# Redesigning a minibinder for a Thioclava heme oxygenase

The target is a heme oxygenase from Thioclava, or possibly one domain of it: MTKIHRPAPSHAVSFRQILRHETAAAHEAGEAQFSRFFAAPEQKLGWFLAAQAEGLGVLARHAAPGALCAGLLSDLLDRLDRDLARLGRPVRPVPDMISRQGLLDPLAVDYLVLGSRLGTQVIDRKVFAETPTEAKPLYFQAPAAGALWKRHCATLDALSPADPRATRIVADATRGSHLFAQAVQAQGAGTTSDALAPALASNSIDHPRPGRIATDTDLTPKEPT

The starting design is a 63-residue minibinder: NNDIEEILEIVKEVLKDLFPDDGDDDPEEAEEFLNFIQYEFEDHVNSSEKLLYFLYFVFWYFI

The two are predicted to dock like this:
């Protein structure tokens, strides 16, 4: 697909293509929050897992009934809870993350949750390539979601861009992306290992050795790298 | 850098899982996506960190 040359209004512009274009800015707004993990996955794993728990948690609380991903989302949150407990970093509830604007369309929640899972497989294979499966975070051991994503895409492809629901799904995916980002941002300010370091000025691991976070919080098997 | 090449090979493996029907024939969607990644990566992304971010948040919404 070479949309980069000409944004031509074709008679074949799909709703999925519109949804992607309309939500792209909301996704890019989260770049700074996750760049720290991609720069140093070993040192920032605890933050990453806490961020996912908060972001997916807010999506689960706002999901209207009927999301295809509902079972997966519940499983992911359970895995994250157990991972964070193993690291000694229970995620604090964020009581004000319930939007006054109501629940999200279940197709918007599906888009956001399932849309992240294949990229998570790339991260898993890259970051944990030499980590035995049982030593990986449970979050990265969750079942592949490719089949669910394909089913979701088929449902989206059946919608006309002119359908009033299509407009609602775009709006709710955008709103859901912002809710996710806000939940992640609130945790980075107060509850992640990074937040502890800035807030305390010397994060108890005040060695000039940033990799010590994983060692300091690991109560069980050794950090993978 | 070999790190970027390694990540792109992983993307090919993940795309095979997404489009399993023929194994090695088509999917045209996967080939189009790989070409799109190469174009976007050369122009806008210059590190494995940014490629991983791109893949985590943008890749899924593109396909």
């Amino acid at each position: 697909m070479t949309k980069i040359h000409r944004p031509a209004p074709s008679h074949a512009v799909s709703f999925r293509q519109i949804l992607r274009h309309e939500t792209a800015a909301a996704h890019e707004a989260g770049e700074a929050q996750f760049s720290r993990f991609f720069a140093a996955p070993e040192q920032k794993l605890g933050w990453f897992l806490a961020a996912q728990a908060e972001g997916l948690g807010v999506l689960a609380r706002h999901a209207a009934p009927g999301a295809l991903c509902a079972g997966l989302l519940s499983d992911l949150l359970d895995r994250l809870d157990r991972d964070l407990a193993r690291l000694g970093r229970p995620v604090r509830p964020v009581p004000d993350m319930i939007s006054r604007q109501g629940l999200l369309d279940p197709l918007a929640v599906d888009y956001l949750v399932l849309g992240s899972r294949l990229g998570t497989q790339v991260i898993d294979r890259k970051v944990f390539a030499e980590t035995p499966t049982e030593a990986k975070p449970l979050y990265f051991q969750a079942p592949a979601a490719g089949a669910l994503w394909k089913r979701h895409c088929a449902t989206l492809d059946a919608l006309s861009p002119a359908d009033p629901r299509a407009t609602r799904i775009v709006a709710d995916a955008t709103r859901g992306s912002h809710l996710f980002a806000q939940a992640v941002q609130a945790q980075g300010a107060g509850t992640t290992s990074d937040a502890l370091a800035p807030a305390l000025a010397s994060n108890s691991i005040d060695h000039p050795r940033p990799g010590r976070i994983a060692t300091d919080t690991d109560l069980t098997p050794k950090e993978p790298t | 850098n070999n790190d970027i090449e390694e990540i792109l090979e992983i993307v090919k493996e993940v795309l095979k899982d997404l489009f399993p029907d023929d194994g090695d024939d088509d999917p045209e969607e996967a080939e189009e996506f790989l070409n799109f990644i190469q174009y976007e990566f050369e122009d806008h992304v210059n590190s494995s960190e940014k490629l991983l971010y791109f893949l985590y948040f943008v890749f899924w919404y593109f396909i």

Every structure and binding change described here comes from a computer prediction, and none has been observed in an experiment.

The site is built mainly from target helices. The binder's first helix lies along target L118, Q121, V122, R125 and K126, offering hydrophobic side chains and acidic groups. Its fourth helix runs from target F38 and A39, past H27, E31 and F34, toward G115, W149 and R20.

Changes are always in the binder. Each mutant is made from, and compared with, the parent sequence, meaning the best design up to that point.

## Y39K

Binder Y39, in helix 2, only grazes target I4. True or false: with Y39K, the binder is no longer predicted to bind as well as the parent sequence?

False; it is predicted to bind about as well. The lysine finds no steady partner, but the tyrosine apparently had little to lose. The change is not kept.

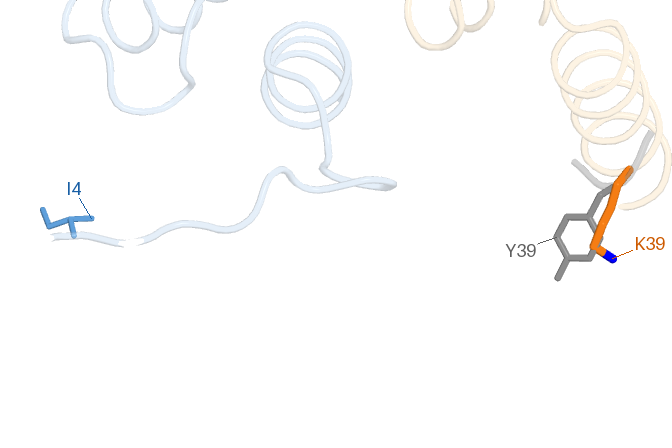
Y39K beside target I4, with the old side chain in gray, the new one in orange and the target in blue. In every panel, a dashed line is a polar contact in that particular model; only those that persist from model to model count as bonds in the text.

## D3S and V14N

In binder helix 1, D3 forms a salt bridge with target K126, and V14 packs against target L118, Q121, V122 and R125. Is it true that this mutant and the parent sequence are expected to bind about equally?

No; the mutant is expected to bind far worse and is discarded. It has no reliable modelled position on the target. Serine removes a charge, while asparagine puts a polar amide against a partly greasy surface. Either could be responsible.

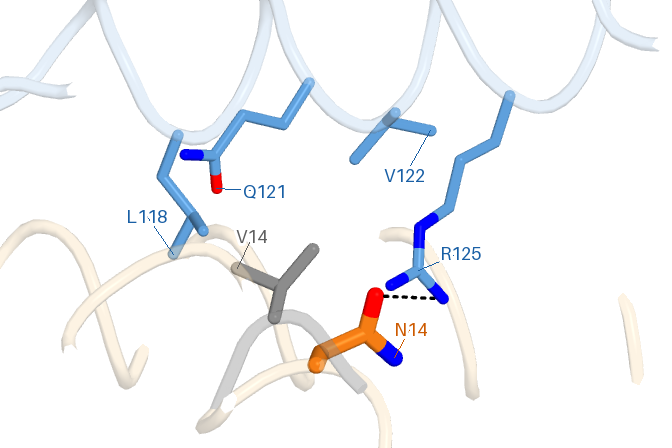
V14N with target L118, Q121, V122 and R125.

## I7L and F19Y

Binder I7 rests on target K126, and F19, in the loop after helix 1, rests on target K150. Do these changes make the modelled association less stable?

No, predicted stability is about the same, and the parent sequence stays. L7 still meets K126, but Y19 has no lasting contact. The binder shifts, losing V11's packing on target V122, Y56's on target T120 and Y53's hydrogen bond to the target H27 backbone. These contacts seem dispensable here.

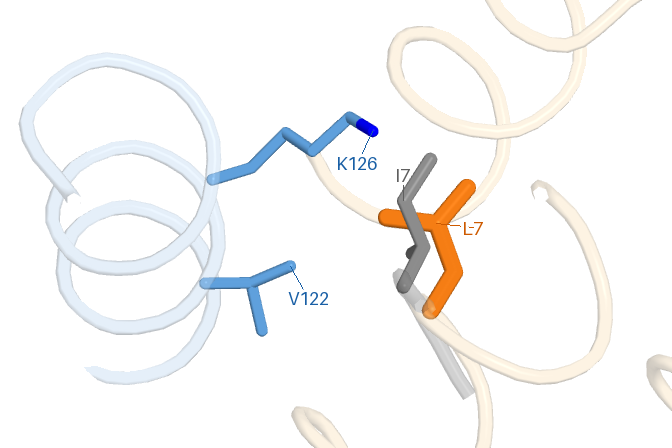
I7L with target V122 and K126.

## Y53V and Y61F

In binder helix 4, Y53 hydrogen-bonds to the backbone of target H27 and E31 and packs on target E31 and F38. Binder Y61 lies against target R20 and H27. Should this mutant be considered a downgrade?

No, it is predicted to be a lateral move, and is not adopted. V53 packs on target E31, S35 and F38, while F61 keeps the old contacts and adds target Y111. The binder shifts, bringing its F57 against target E31. The added packing may offset the lost hydrogen bonds.

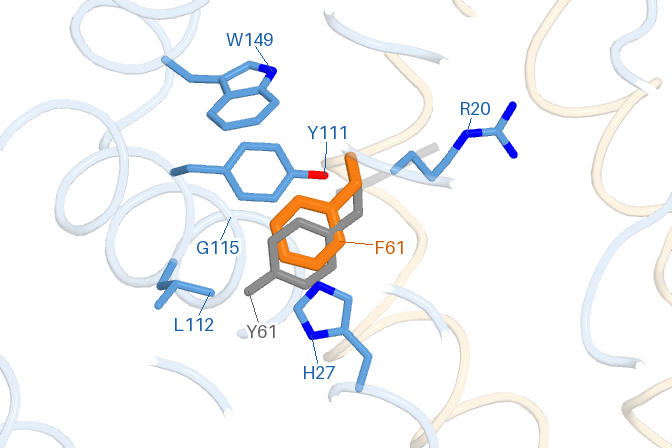
Y61F with target R20, H27, Y111 and W149.

## D3E and Y56F

Binder D3 pairs with target K126. Binder Y56 sits among target F38, F48, T120 and I123 and hydrogen-bonds to target Q52. Do these changes help or hurt?

Neither, by the prediction, so the parent sequence stands. E3 preserves the salt bridge and also packs on K126. F56 loses Q52 and T120 but gains target F34. In this largely hydrophobic pocket, the ring probably matters more than its hydroxyl.

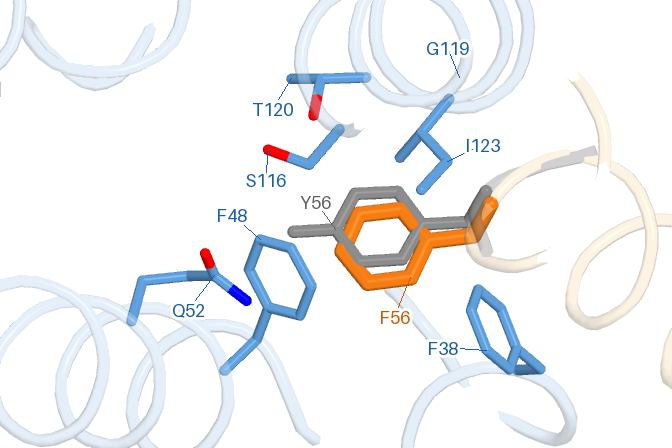
Y56F with target F38, F48, Q52, T120 and I123.

## I63V

The binder's terminal I63 hydrogen-bonds through its backbone to target R16. True or false: I63V weakens predicted binding?

False; predicted binding is essentially unchanged. Valine makes the same bond, as one might expect when the side chain takes no part in it. I63 stays.

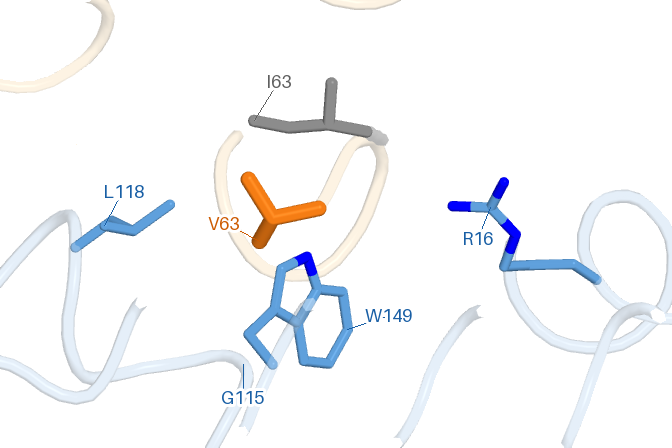
I63V with target R16, G115, L118 and W149.

## I7L and Y53A

Binder I7 leans on target K126, while Y53 bonds to the backbone of target H27 and E31 and packs on target E31 and F38. Is it true that this mutant should bind about as well as the parent sequence?

True, the two are computed to be about equal, and neither change is kept. L7 retains its contact, and A53 still touches E31 and F38, without hydrogen bonds. Binder F54 now meets target E31, and F57 meets target G30 and E31, so neighboring rings may compensate for the missing tyrosine.

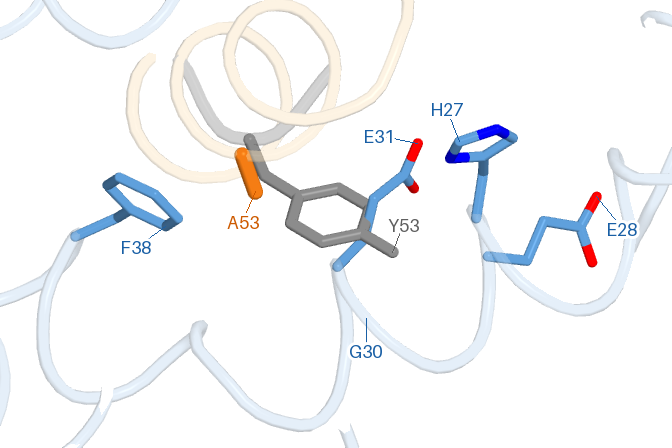
Y53A with target H27, G30, E31 and F38.

## K50Q and Y61E

Binder K50 merely brushes target E31, and binder Y61 packs on target R20 and H27. Does this pair of changes destabilize the complex?

No, its predicted stability hardly moves, and the parent sequence remains. Q50 is as marginal as the lysine. E61 packs on target R20 and Y111, hydrogen-bonds to Y111 and bonds to R20 through its own backbone. Binder Y53 also gains target F34. Polar contacts seem able to stand in for the ring at 61.

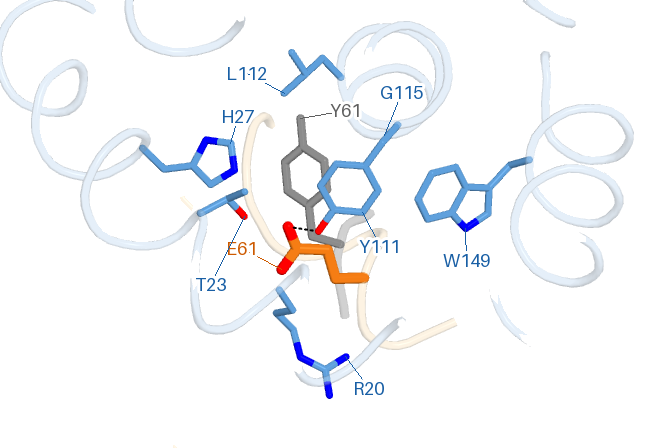
Y61E with target R20, H27 and Y111.

## Y53Q

Binder Y53 packs on target E31 and F38 and hydrogen-bonds to the backbone of target H27 and E31. Is replacing it with glutamine a downgrade?

No, it is a predicted upgrade, and Y53Q enters the parent sequence. Q53 hydrogen-bonds to the backbone at target E31 and S35 and packs on both, as well as on F38. As the binder shifts, its F57 gains target E31 and its V14 loses target L118.

The valine and alanine mutants also brought F57 to E31, with no predicted benefit. The likelier advantage is glutamine's flexible amide, which bonds to this target helix while the rest of the side chain preserves packing.

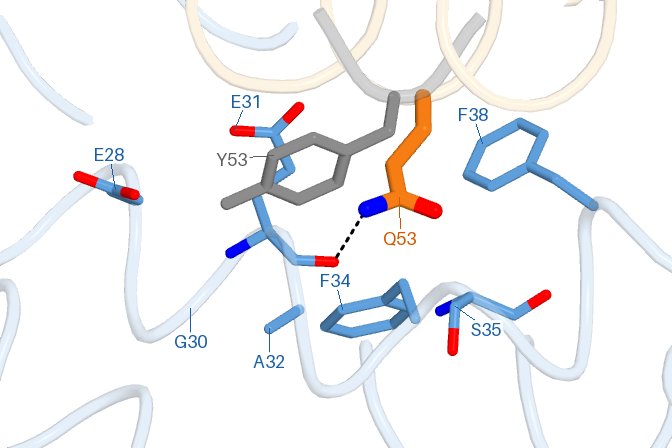
Y53Q with target E31, F34, S35 and F38.

## E49N

Binder E49, in helix 4, packs against target F38 and A39. Does E49N help or hurt?

It hurts predicted binding and is dropped. N49 touches the same residues, while binder F57 gains target G30 and Y56 loses target T120. Glutamate's length or charge may matter, as may asparagine's poorer fit to a helix, but the contacts do not settle the cause.

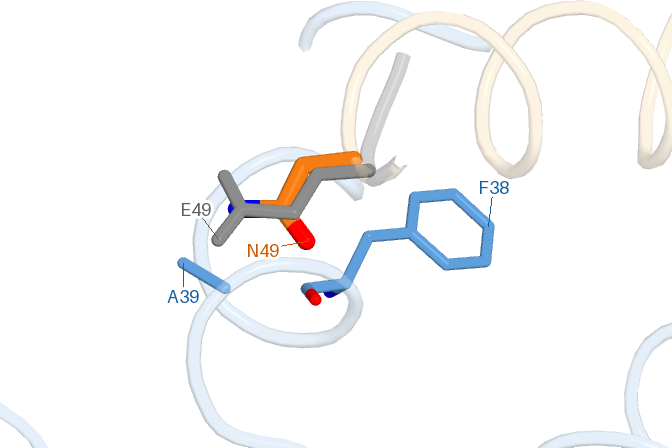
E49N with target F38 and A39.

## H44R

Binder H44, in helix 3, has no consistent contact with the target. True or false: the H44R mutant is expected to bind less well than the parent sequence?

False; it is expected to bind just as well, and is not taken forward. R44 forms a salt bridge with target E28, while binder W60 loses target G119. An ion pair at the edge of a site may add little because water competes for both charges.

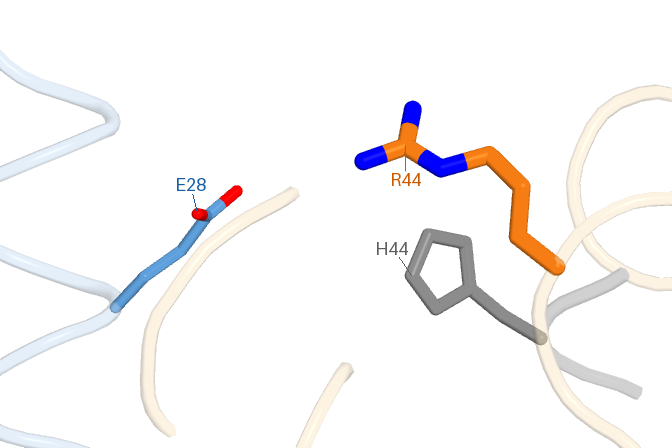
H44R near target E28, with the old binder laid onto the new pose.

## W60S

Binder W60, near the end of helix 4, packs on target G115, L118 and G119. Is it true that the W60S mutant and the parent sequence have about the same predicted affinity?

No; the mutant is predicted to bind far better and becomes the parent sequence. S60 hydrogen-bonds to the target G115 backbone and packs on G115, L118 and W149. Binder F59 gains target G119 and V122, and Y61 bonds to the target Y111 backbone, although binder V11 loses V122.

Glycines leave the target's backbone exposed. A small polar residue can approach it closely, and removing the bulky tryptophan probably lets the neighboring binder rings settle in.

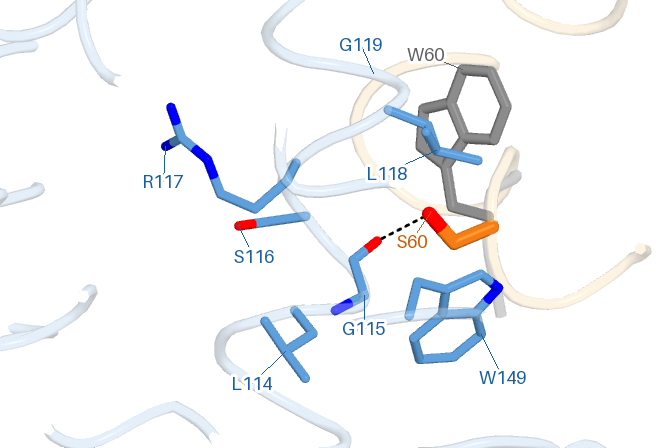
W60S with target G115, L118, G119 and W149.

## E6W

Binder E6, in helix 1, forms a salt bridge with target K126. Does E6W make the association less stable?

Yes, it is computed to be much less stable, and the change is rejected. W6 packs on target K126 and A129, and binder V14 gains target R125, but the salt bridge is gone. Across the interface, binder Y61 loses its bond to target Y111 and its packing on G115 and W149. The lost charge and the disturbed fit may both contribute.

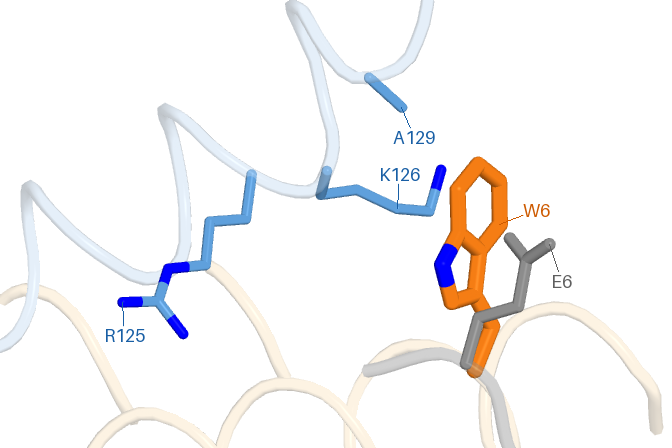
E6W with target R125, K126 and A129.

## E13D

Binder E13 makes a salt bridge with target R125. Should the shorter aspartate count as a downgrade?

No, the prediction makes it a sideways step, and E13 stays. D13 scarcely reaches R125. The binder shifts, with its F36 meeting target I4 and its F62 meeting target R6. Those contacts may compensate, or binder D17, which also pairs with R125 in the starting design, may suffice.

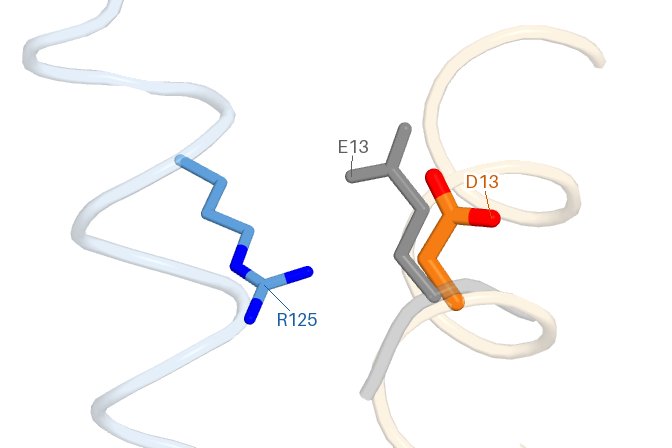
E13D with target R125.

## F59K

Binder F59, in helix 4, packs on target L118, G119 and V122. Does F59K help or hurt?

It hurts predicted binding severely and is not kept. The mutant cannot be placed on the target with confidence, so its contacts are unknown. Lysine probably suits this nonpolar patch poorly, since it removes the ring and brings a charge that is costly to bury.

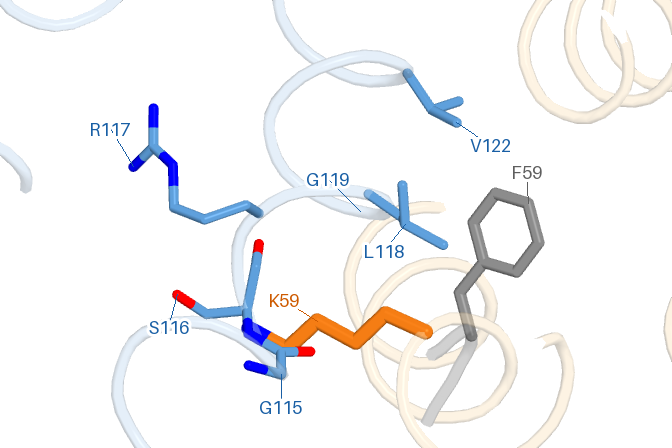
F59K, laid onto the earlier design's pose, with target L118, G119 and V122.

## V14E and Y61M

Binder V14 packs on target L118 and Q121. Binder Y61 packs on target R20, H27, Y111, G115 and W149, with hydrogen bonds to R20 and Y111. True or false: this mutant is predicted to bind less well than the parent sequence?

True, far less well, and it is set aside. No dependable bound arrangement emerges. Both mutants with a polar residue at 14 fare badly, which casts suspicion on V14E. However, neither isolates that position, and Y61 has more contacts to lose now than when it was replaced earlier.

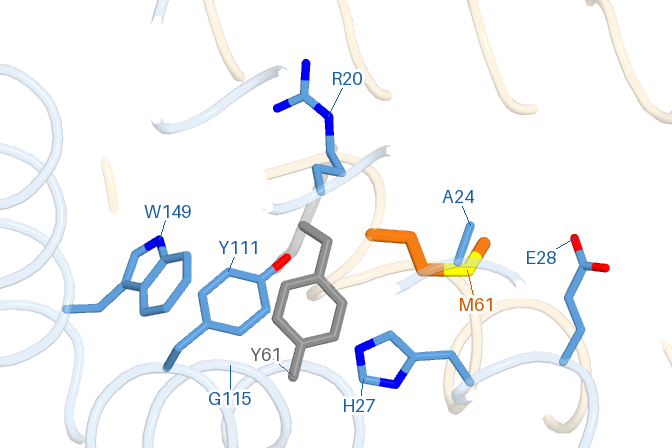
Y61M with target R20, H27, Y111, G115 and W149.

## E31Y and V58N

Neither the binder's own E31, in helix 2, nor its V58, in helix 4, keeps steady contact with the target. Is it true that this mutant and the parent sequence should bind about equally?

No; the mutant is predicted to bind better, and both changes join the parent sequence. Y31 still has no regular partner, and N58 only skims target E31. The contacts do not explain the gain, and neither change can be credited alone.

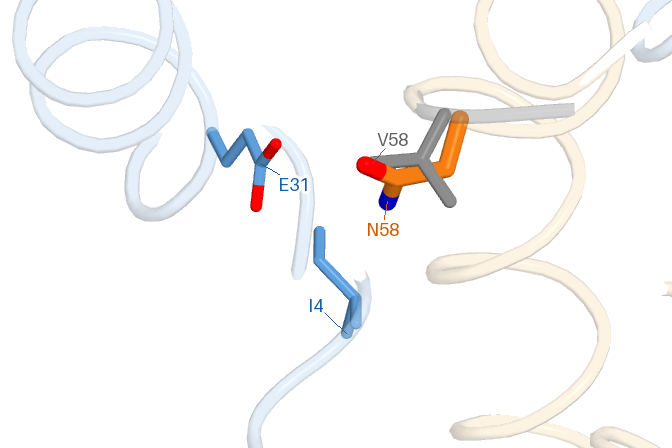
V58N with target I4 and E31.

## L52F

Binder L52, in helix 4, packs between target F38 and K126. Does L52F make the modelled association less stable?

Yes, predicted stability falls, so leucine stays. F52 keeps both contacts and adds target V122, I123 and V127, while binder V14 gains target R125. Touching more residues need not mean fitting better, and the rigid ring may crowd a space that suits leucine.

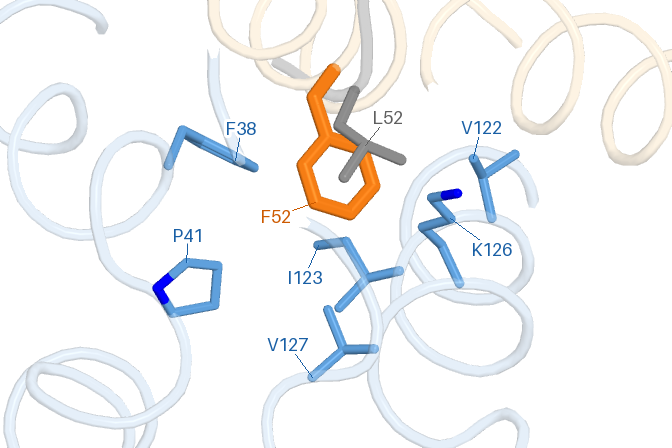
L52F with target F38, V122, I123, K126 and V127.

## Which design comes out best?

The best design carries E31Y, Y53Q, V58N and W60S. It has a confidently modelled interface and is predicted to bind far better than the starting design.

Its sequence is: NNDIEEILEIVKEVLKDLFPDDGDDDPEEAYEFLNFIQYEFEDHVNSSEKLLQFLYFNFSYFI

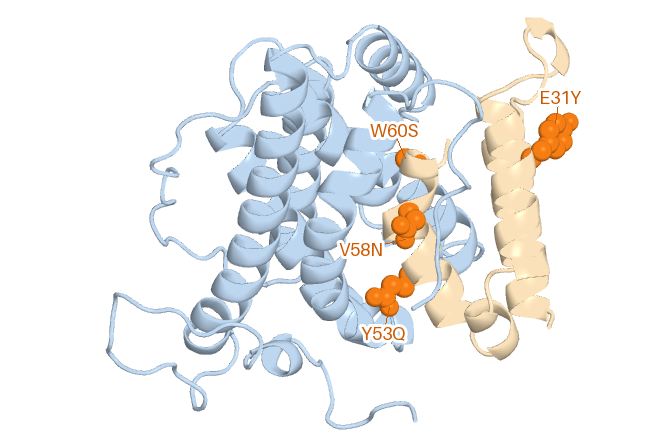
The whole final complex, with the target in pale blue, the binder in pale orange and the side chains that differ from the start as orange spheres.

## What does this target want from a binder?

Along binder helix 4, the predictions favor a small polar residue at 60, where serine approaches target G115 and W149, and glutamine at 53, bonding with target E31 and S35. They favor phenylalanine at 59 over target L118, G119 and V122, leucine at 52, and glutamate at 49 beside target F38. An aromatic ring at 56 occupies the pocket by target F48 and I123. Tyrosine at 61 lies among target R20, H27 and Y111, though this position tolerated substitutes before W60S. Y31 and N58 are favored as a pair, for unclear reasons.

Along helix 1, the favored design presents acidic residues at 3 and 6 to target K126, and at 13 and 17 to target R125, with aliphatic residues at 7, 10 and 14. Glutamate at 6 appears more important than at 13.

The predictions argue against tryptophan at 6 or 60, phenylalanine at 52, asparagine at 49, lysine at 59 and, less certainly, polar residues at 14. They favor a close fit over added bulk, even when the larger side chain touches more of the target.